The target is a bacterial toxin of the PemK/MazF family, from a type II toxin-antitoxin system.

Target sequence: MPAKPRRGEVVLVPFPFADLTATKVRPALILSSALYHRTEPDLIVAAITSHVNAHQGPTDYLLQEWQQAGLVAPSLVKVSLATLEPGLVRHRLGHLAARDLREVERKLKLALEL

Starting minibinder sequence: HNYPPAKVRRVRRLSREANEATAAGDEDRLHAAFRGLVAVLPNDPPAVVRRAARAYRDRGTDSEGFRLLYVADVQFVD

Predicted starting complex, target first:
């Protein structure tokens, strides 16, 4: 039985964020904690996009080590969050470098005023 | 990089087919889309695409097929 993806992992999922009627696979970052995974059935994820030249808002984060994460182009994490049934994960690409994950956490705190 | 428009359109159609097959739970249709994606690759594709295609041909899993779809989308459709 494959283990659930953990916080910091990068996965491919079958839907655009904010639209549950997915039309293609896209990378997403697992944000949910081990505690959340023990107590809830879902994953919490953030969107990842390779459209890095589009308007970058103050809560977006350009990954420094995108290759280490298993991504195939320079990529941006957006604080565009969704819950996701674990069975919808199509592929596990890799894991963010610790420094990249810390910066995403900072952007998330900024976006949520925490 | 720019690829011929006809090739980009093929990749987009196969991506839509794969997503529709997944939504329908249709494994045969899904893998037909993945095989179609392998078939439309250029003769000398970028190394990352070639490796993803080889992994899918070797293993034939949903997982490797979806990785190929992701890689092709980024490299050809972008």
């Amino acid at each position: 039985m494959p283990a659930k993806p953990r916080r910091g992992e990068v996965v491919l999922v079958p839907f655009p964020f904010a639209d549950l009627t997915a039309t293609k696979v896209r990378p997403a970052l697992i944000l949910s904690s081990a505690l959340y995974h023990r107590t809830e059935p879902d994953l919490i994820v953030a969107a990842i996009t390779s459209h890095v030249n589009a308007h970058q808002g103050p809560t977006d984060y350009l990954l420094q080590e995108w290759q280490q994460a298993g991504l195939v182009a320079p990529s941006l994490v957006k604080v565009s969050l969704a819950t996701l049934e674990p069975g919808l994960v199509r592929h596990r690409l890799g894991h963010l470098a610790a420094r990249d994950l810390r910066e995403v956490e900072r952007k998330l705190k900024l976006a949520l005023e925490l | 990089h720019n690829y011929p428009p006809a090739k980009v359109r093929r990749v987009r159609r196969l991506s839509r087919e794969a997503n529709e097959a997944t939504a329908a739970g249709d494994e045969d249709r899904l893998h037909a889309a993945f095989r179609g994606l392998v078939a439309v690759l250029p003769n000398d594709p970028p190394a990352v695409v070639r490796r993803a295609a080889r992994a899918y041909r070797d293993r034939g899993t949903d997982s490797e097929g979806f990785r190929l779809l992701y890689v092709a989308d980024v490299q050809f459709v972008d």

Every structure and every change in binding described here came from computation, and none was measured.

The first mutant, S63D, left predicted affinity about where it was. The binder's Ser63, in helix 4, had hydrogen-bonded to the backbone of the target's Arg90 and, through both side chain and backbone, to the target's His91. Aspartate kept the backbone bond to His91 and rested against that residue, but gave up the serine's other bonds. Those bonds were apparently dispensable, or the new packing made up for them. The starting design remained the template, the running best on which each new mutant was built.

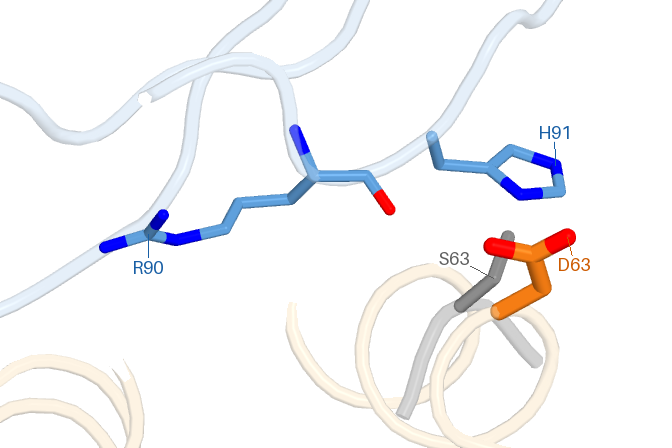
S63D beside the target's Arg90 and His91, with the old side chain in gray, the new one in orange and target residues in blue. Each close-up shows one of several predicted models, with close polar atoms joined by dashes; some don't hold up in repeat predictions, and the text doesn't count them.

D73Y was predicted to diminish binding sharply. Asp73, also in the binder's helix 4, had formed a salt bridge with Lys24 on a target strand. With tyrosine there, the binder could not be placed reliably, so there were no new contacts to inspect. Tyrosine is neutral and much larger than aspartate, and either the missing charge or the added bulk could have been responsible. The edit was dropped.

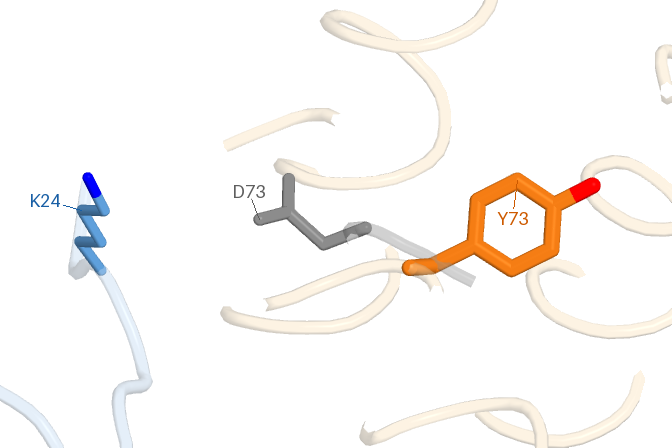
D73Y and the target's Lys24.

N19Y, in helix 1, ranked level with the template and was not kept. The binder's Asn19 had hydrogen-bonded to the backbone of the target's Thr23 and Lys24. Tyrosine instead lay against the target's Lys24 and Val25 and bonded to the Val25 backbone, while the binder's Tyr70 lost its bond to the backbone of the target's Val72. The gains and losses seem to have cancelled.

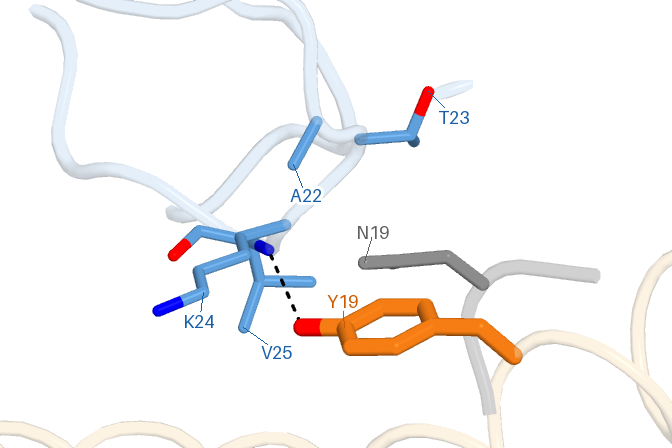
N19Y with target residues Ala22, Thr23, Lys24 and Val25.

With S15E, predicted affinity decreased steeply, and the template stood. Ser15, a turn earlier in the binder's helix 1, had only grazed the target's Thr23 and Lys24, and the mutant yielded no trustworthy complex. A glutamate near a lysine can look attractive, and the contacts did not explain the loss. Possibly the site had room only for a short side chain.

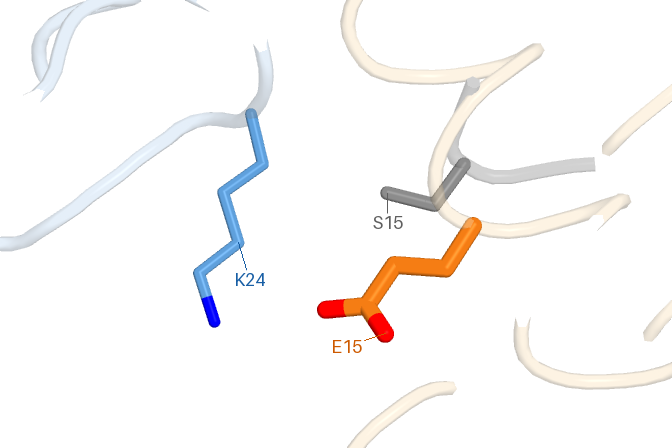
S15E laid onto the template's pose, near the target's Lys24.

Pairing F66L with D73W in helix 4 gave a large predicted loss. The binder's Phe66 had packed against the target's Val25 and Arg90, and Asp73 had supplied the salt bridge to the target's Lys24. No dependable binding mode emerged, and the pair was discarded. Because an aromatic residue at position 73 had already been enough to cause such a loss, this mutant said little about leucine at 66.

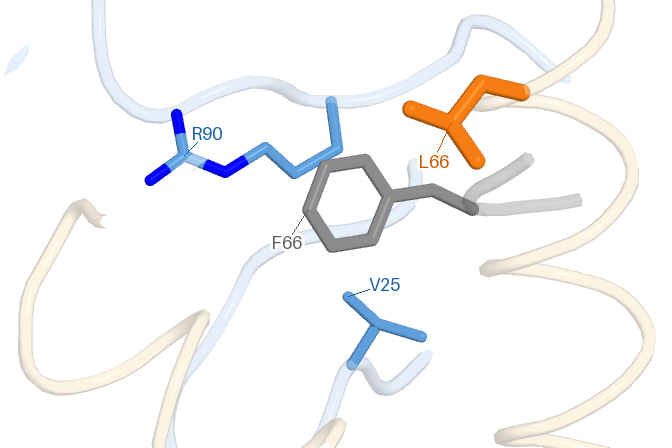
F66L superimposed on the template's pose, with the target's Val25 and Arg90.

The mutant carrying F66D and Y70F ranked far lower and was also set aside. Tyr70, in the binder's helix 4, had nestled among the target's Leu12, Pro27, Val72 and Leu93 while hydrogen-bonding to the Val72 backbone. Phenylalanine retains the ring but lacks the hydroxyl for that bond, and aspartate at 66 would put a charge where a ring had covered the target's Val25. Either change could have hurt, and the mutant's position on the target was too uncertain to tell them apart.

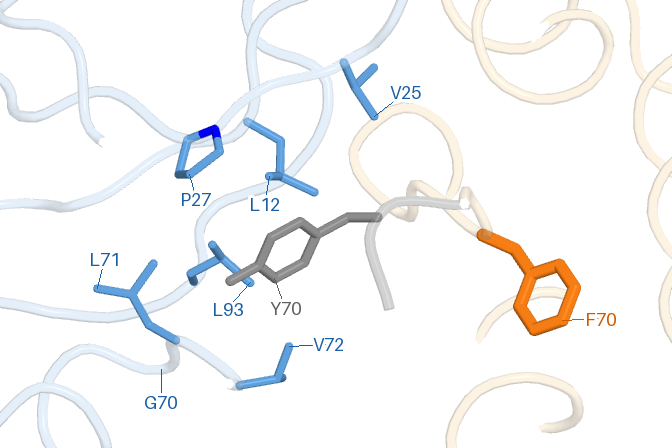
Y70F laid onto the template's pose, among target residues including Leu12, Pro27, Val72 and Leu93.

Y70Q together with V74W was predicted to diminish binding greatly. The binder's Tyr70 and Val74, a helical turn apart, had both leaned on Val72 in a target loop, and the mutant had no convincing docked structure. Glutamine would offer the hydrophobic patch much less nonpolar surface, while tryptophan might not fit where valine had. The blame could not be divided, and neither edit was kept.

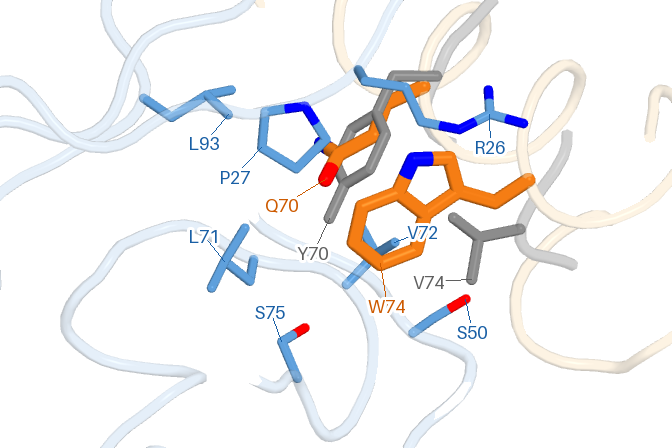
Y70Q and V74W with nearby target residues, including Pro27, Leu71, Val72 and Leu93.

A large predicted loss also followed Y70H. The binder adopted a different pose, in which His70 touched the target's Leu12 and His91 and hydrogen-bonded to the latter. The tyrosine's contacts with the target's Pro27, Val72 and Leu93 were gone. A smaller, more polar ring was evidently a poor substitute, even though it found a new partner. The template kept Tyr70.

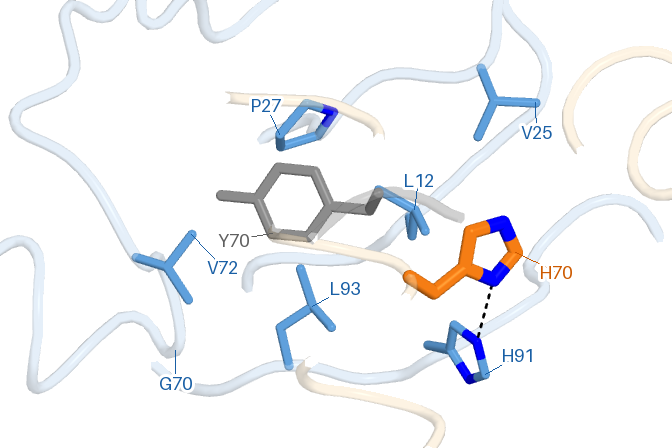
Y70H with target residues including Leu12, Pro27, Val72, His91 and Leu93.

Y70V likewise ranked far below the template, and its complex could not be modelled with confidence. Valine is hydrophobic, but it is short and has no side-chain group to bond to the backbone of the target's Val72. Taken with the histidine result, this suggested that the site needed tyrosine's reach and broad packing surface, perhaps along with its hydroxyl. The edit was rejected.

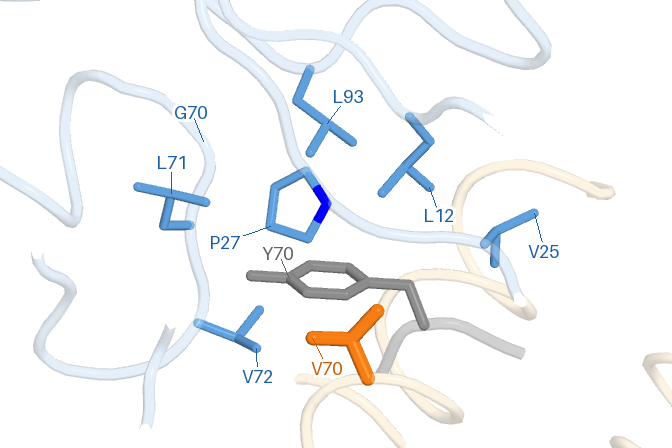
Y70V with target residues including Leu12, Pro27, Val72 and Leu93.

When F66W was combined with L69E, predicted affinity decreased drastically. The binder's Phe66 had lain on the target's Val25 and Arg90, and Leu69, in the same helix, had just brushed Val25. No reliable pose was found. The larger ring may have crowded the site, or the glutamate may have been unwelcome beside a nonpolar valine. The template was unchanged.

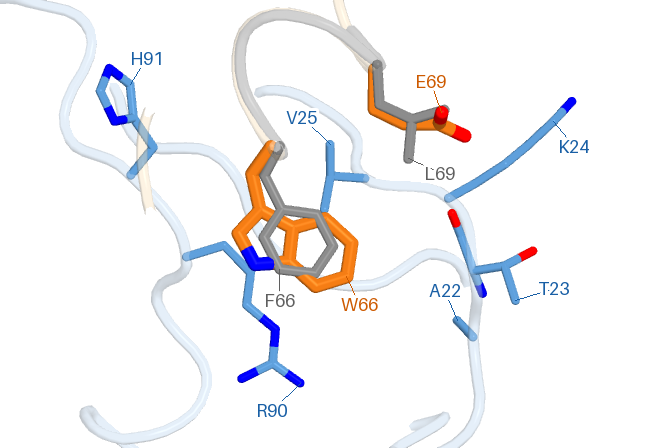
F66W and L69E with target residues including Lys24, Val25, Arg90 and His91.

R67Y with D78T was predicted to boost binding. In helix 4, the binder's Arg67 had packed against His91 and Leu93 on a target strand, and tyrosine met the same partners. At the binder's C-terminal end, Asp78 had hardly reached the target's loop residues Ser50 and His51, whereas threonine settled against His51. A rigid aromatic ring may suit a histidine and leucine surface better than a flexible, charged arginine does, and the closer terminal contact may also have helped. Neither edit was tested alone, so the credit belonged to the pair. This mutant became the template.

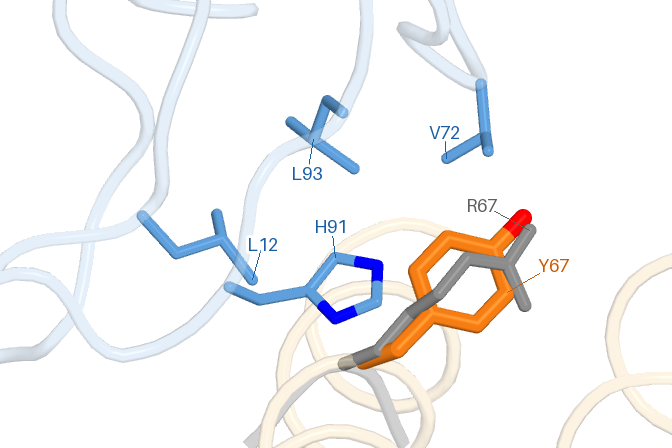
R67Y with the target's Leu12, Val72, His91 and Leu93.

On that template, S63D plus F66I made no appreciable difference to predicted affinity. Asp63 preserved the serine's hydrogen bonds to the target's His91 and added packing against it. Ile66 kept the phenylalanine's contacts with the target's Val25 and Arg90 and also reached its Leu12. Elsewhere, the binder's Asp62 gained a salt bridge to Arg90 and its Leu69 closed onto Val25. Position 66 therefore did not seem to require an aromatic ring, at least alongside Asp63. The extra contacts brought no predicted advantage, and the pair was not adopted.

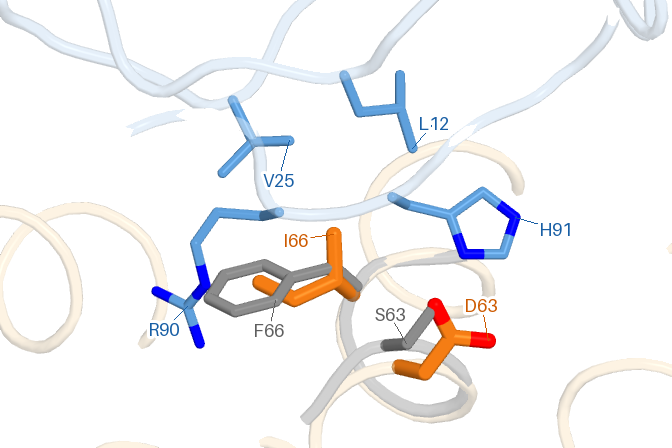
F66I and S63D with the target's Leu12, Val25, Arg90 and His91.

Predicted affinity increased with T22D. Thr22, in the binder's helix 1, had made only glancing contact with the target's Arg90. Aspartate packed against that arginine and formed a salt bridge with it. As this was the sole edit, the gain could be assigned to it, most plausibly through the pairing of opposite charges. Asp22 joined Tyr67 and Thr78 in the new template.

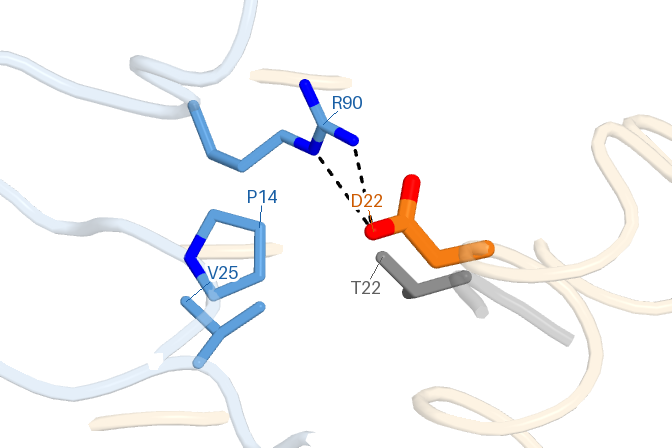
T22D with the target's Pro14, Val25 and Arg90.

D22R with F66W produced a severe predicted loss. Arg22 still touched the target's Arg90, but the salt bridge had given way to neighbouring positive charges. Trp66 contacted the target's Val25 and Arg90, as phenylalanine had. The binder's Tyr67 picked up a contact with the target's Val72, while its Asn19 lost the packing on Lys24 and the bond to the Val25 backbone that it made in this template. Charge repulsion was a likely cause, although tryptophan had now appeared in two poorly ranked mutants and may have contributed. Both edits were dropped.

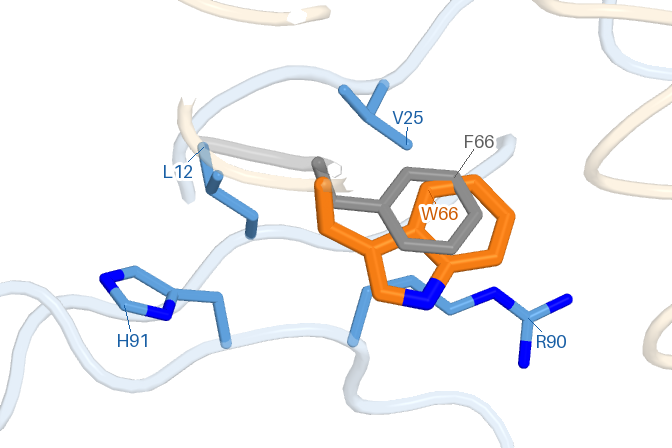
F66W with the target's Leu12, Val25, Arg90 and His91.

N19F and D22F, both in helix 1, together ranked lower than the template. Phe19 spread across the target's Pro14, Thr23, Lys24 and Val25 but could not make the asparagine's hydrogen bond to the Val25 backbone. Phe22 stayed against the target's Arg90 without a salt bridge. Broader nonpolar contact apparently did not repay the lost polar interactions. Since tyrosine had been tolerated at 19, suspicion fell more on position 22, though that tyrosine had also retained a hydrogen bond. The template kept Asn19 and Asp22.

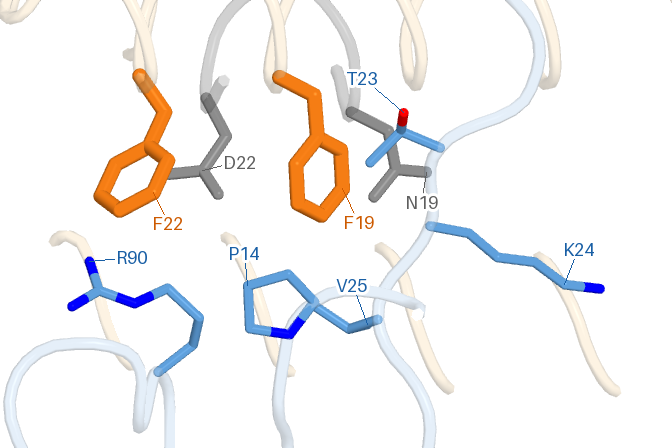
N19F and D22F with the target's Pro14, Thr23, Lys24, Val25 and Arg90.

R59E was predicted to leave binding essentially unchanged. Neither arginine nor glutamate at this position in the binder's helix 3 made a persistent contact with the target, which probably explains why even a charge reversal mattered so little. It was not carried forward.

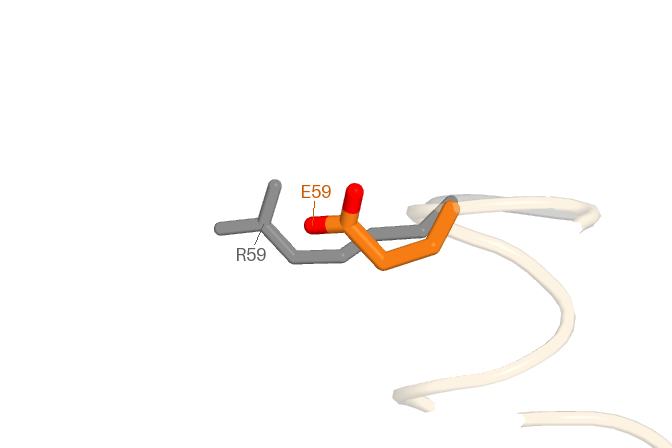
R59E, with no target residue close enough to be drawn.

S63D, tried alone on the current template, ranked about the same as that design. Aspartate maintained the serine's backbone and side-chain hydrogen bonds to the target's His91 and added some packing there. As in the earlier mutants, the two small polar residues seemed interchangeable, and Ser63 stayed.

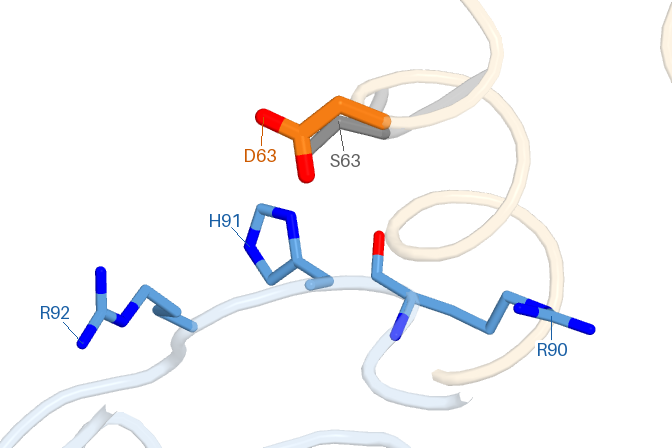
S63D with the target's Arg90, His91 and Arg92.

The best design overall carried T22D, R67Y and D78T. It ranked far higher than the starting design, and its interface was predicted with confidence.

Final sequence: HNYPPAKVRRVRRLSREANEADAAGDEDRLHAAFRGLVAVLPNDPPAVVRRAARAYRDRGTDSEGFYLLYVADVQFVT

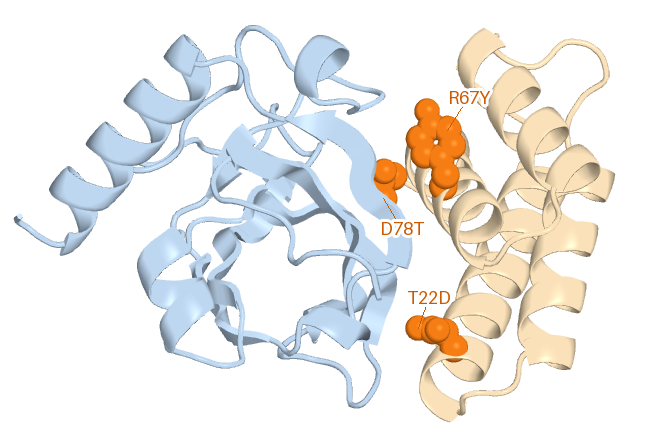
The whole final complex, with the target in pale blue, the binder in pale orange and the side chains that differ from the start as orange spheres.

For this target, the predictions favor a binder whose helix 4 covers a hydrophobic patch, supported by acidic residues that meet nearby positive charges. Tyrosine at binder position 70 sits at the centre, packing among the target's Leu12, Pro27, Leu71, Val72 and Leu93 and bonding to the Val72 backbone. Around it, the favored residues are a hydrophobic side chain such as phenylalanine or isoleucine at 66 against the target's Val25 and Arg90, and tyrosine at 67 against its His91 and Leu93, a choice supported only jointly with threonine at 78 against its His51. The binder's Val71 and Val74 complete the packing on the target's Val72. Aspartates at binder positions 22 and 73 pair with the target's Arg90 and Lys24, respectively. Position 63 accepts serine or aspartate beside the target's His91, and position 19 accepts asparagine or tyrosine bonded to the target's backbone.

The predictions argue against smaller replacements for the binder's Tyr70, aromatic residues in place of its Asp73, and glutamate at 15. On the weaker evidence of paired edits, they also disfavor giving up the acid at 22, especially for a positive charge, and placing tryptophan or aspartate at 66.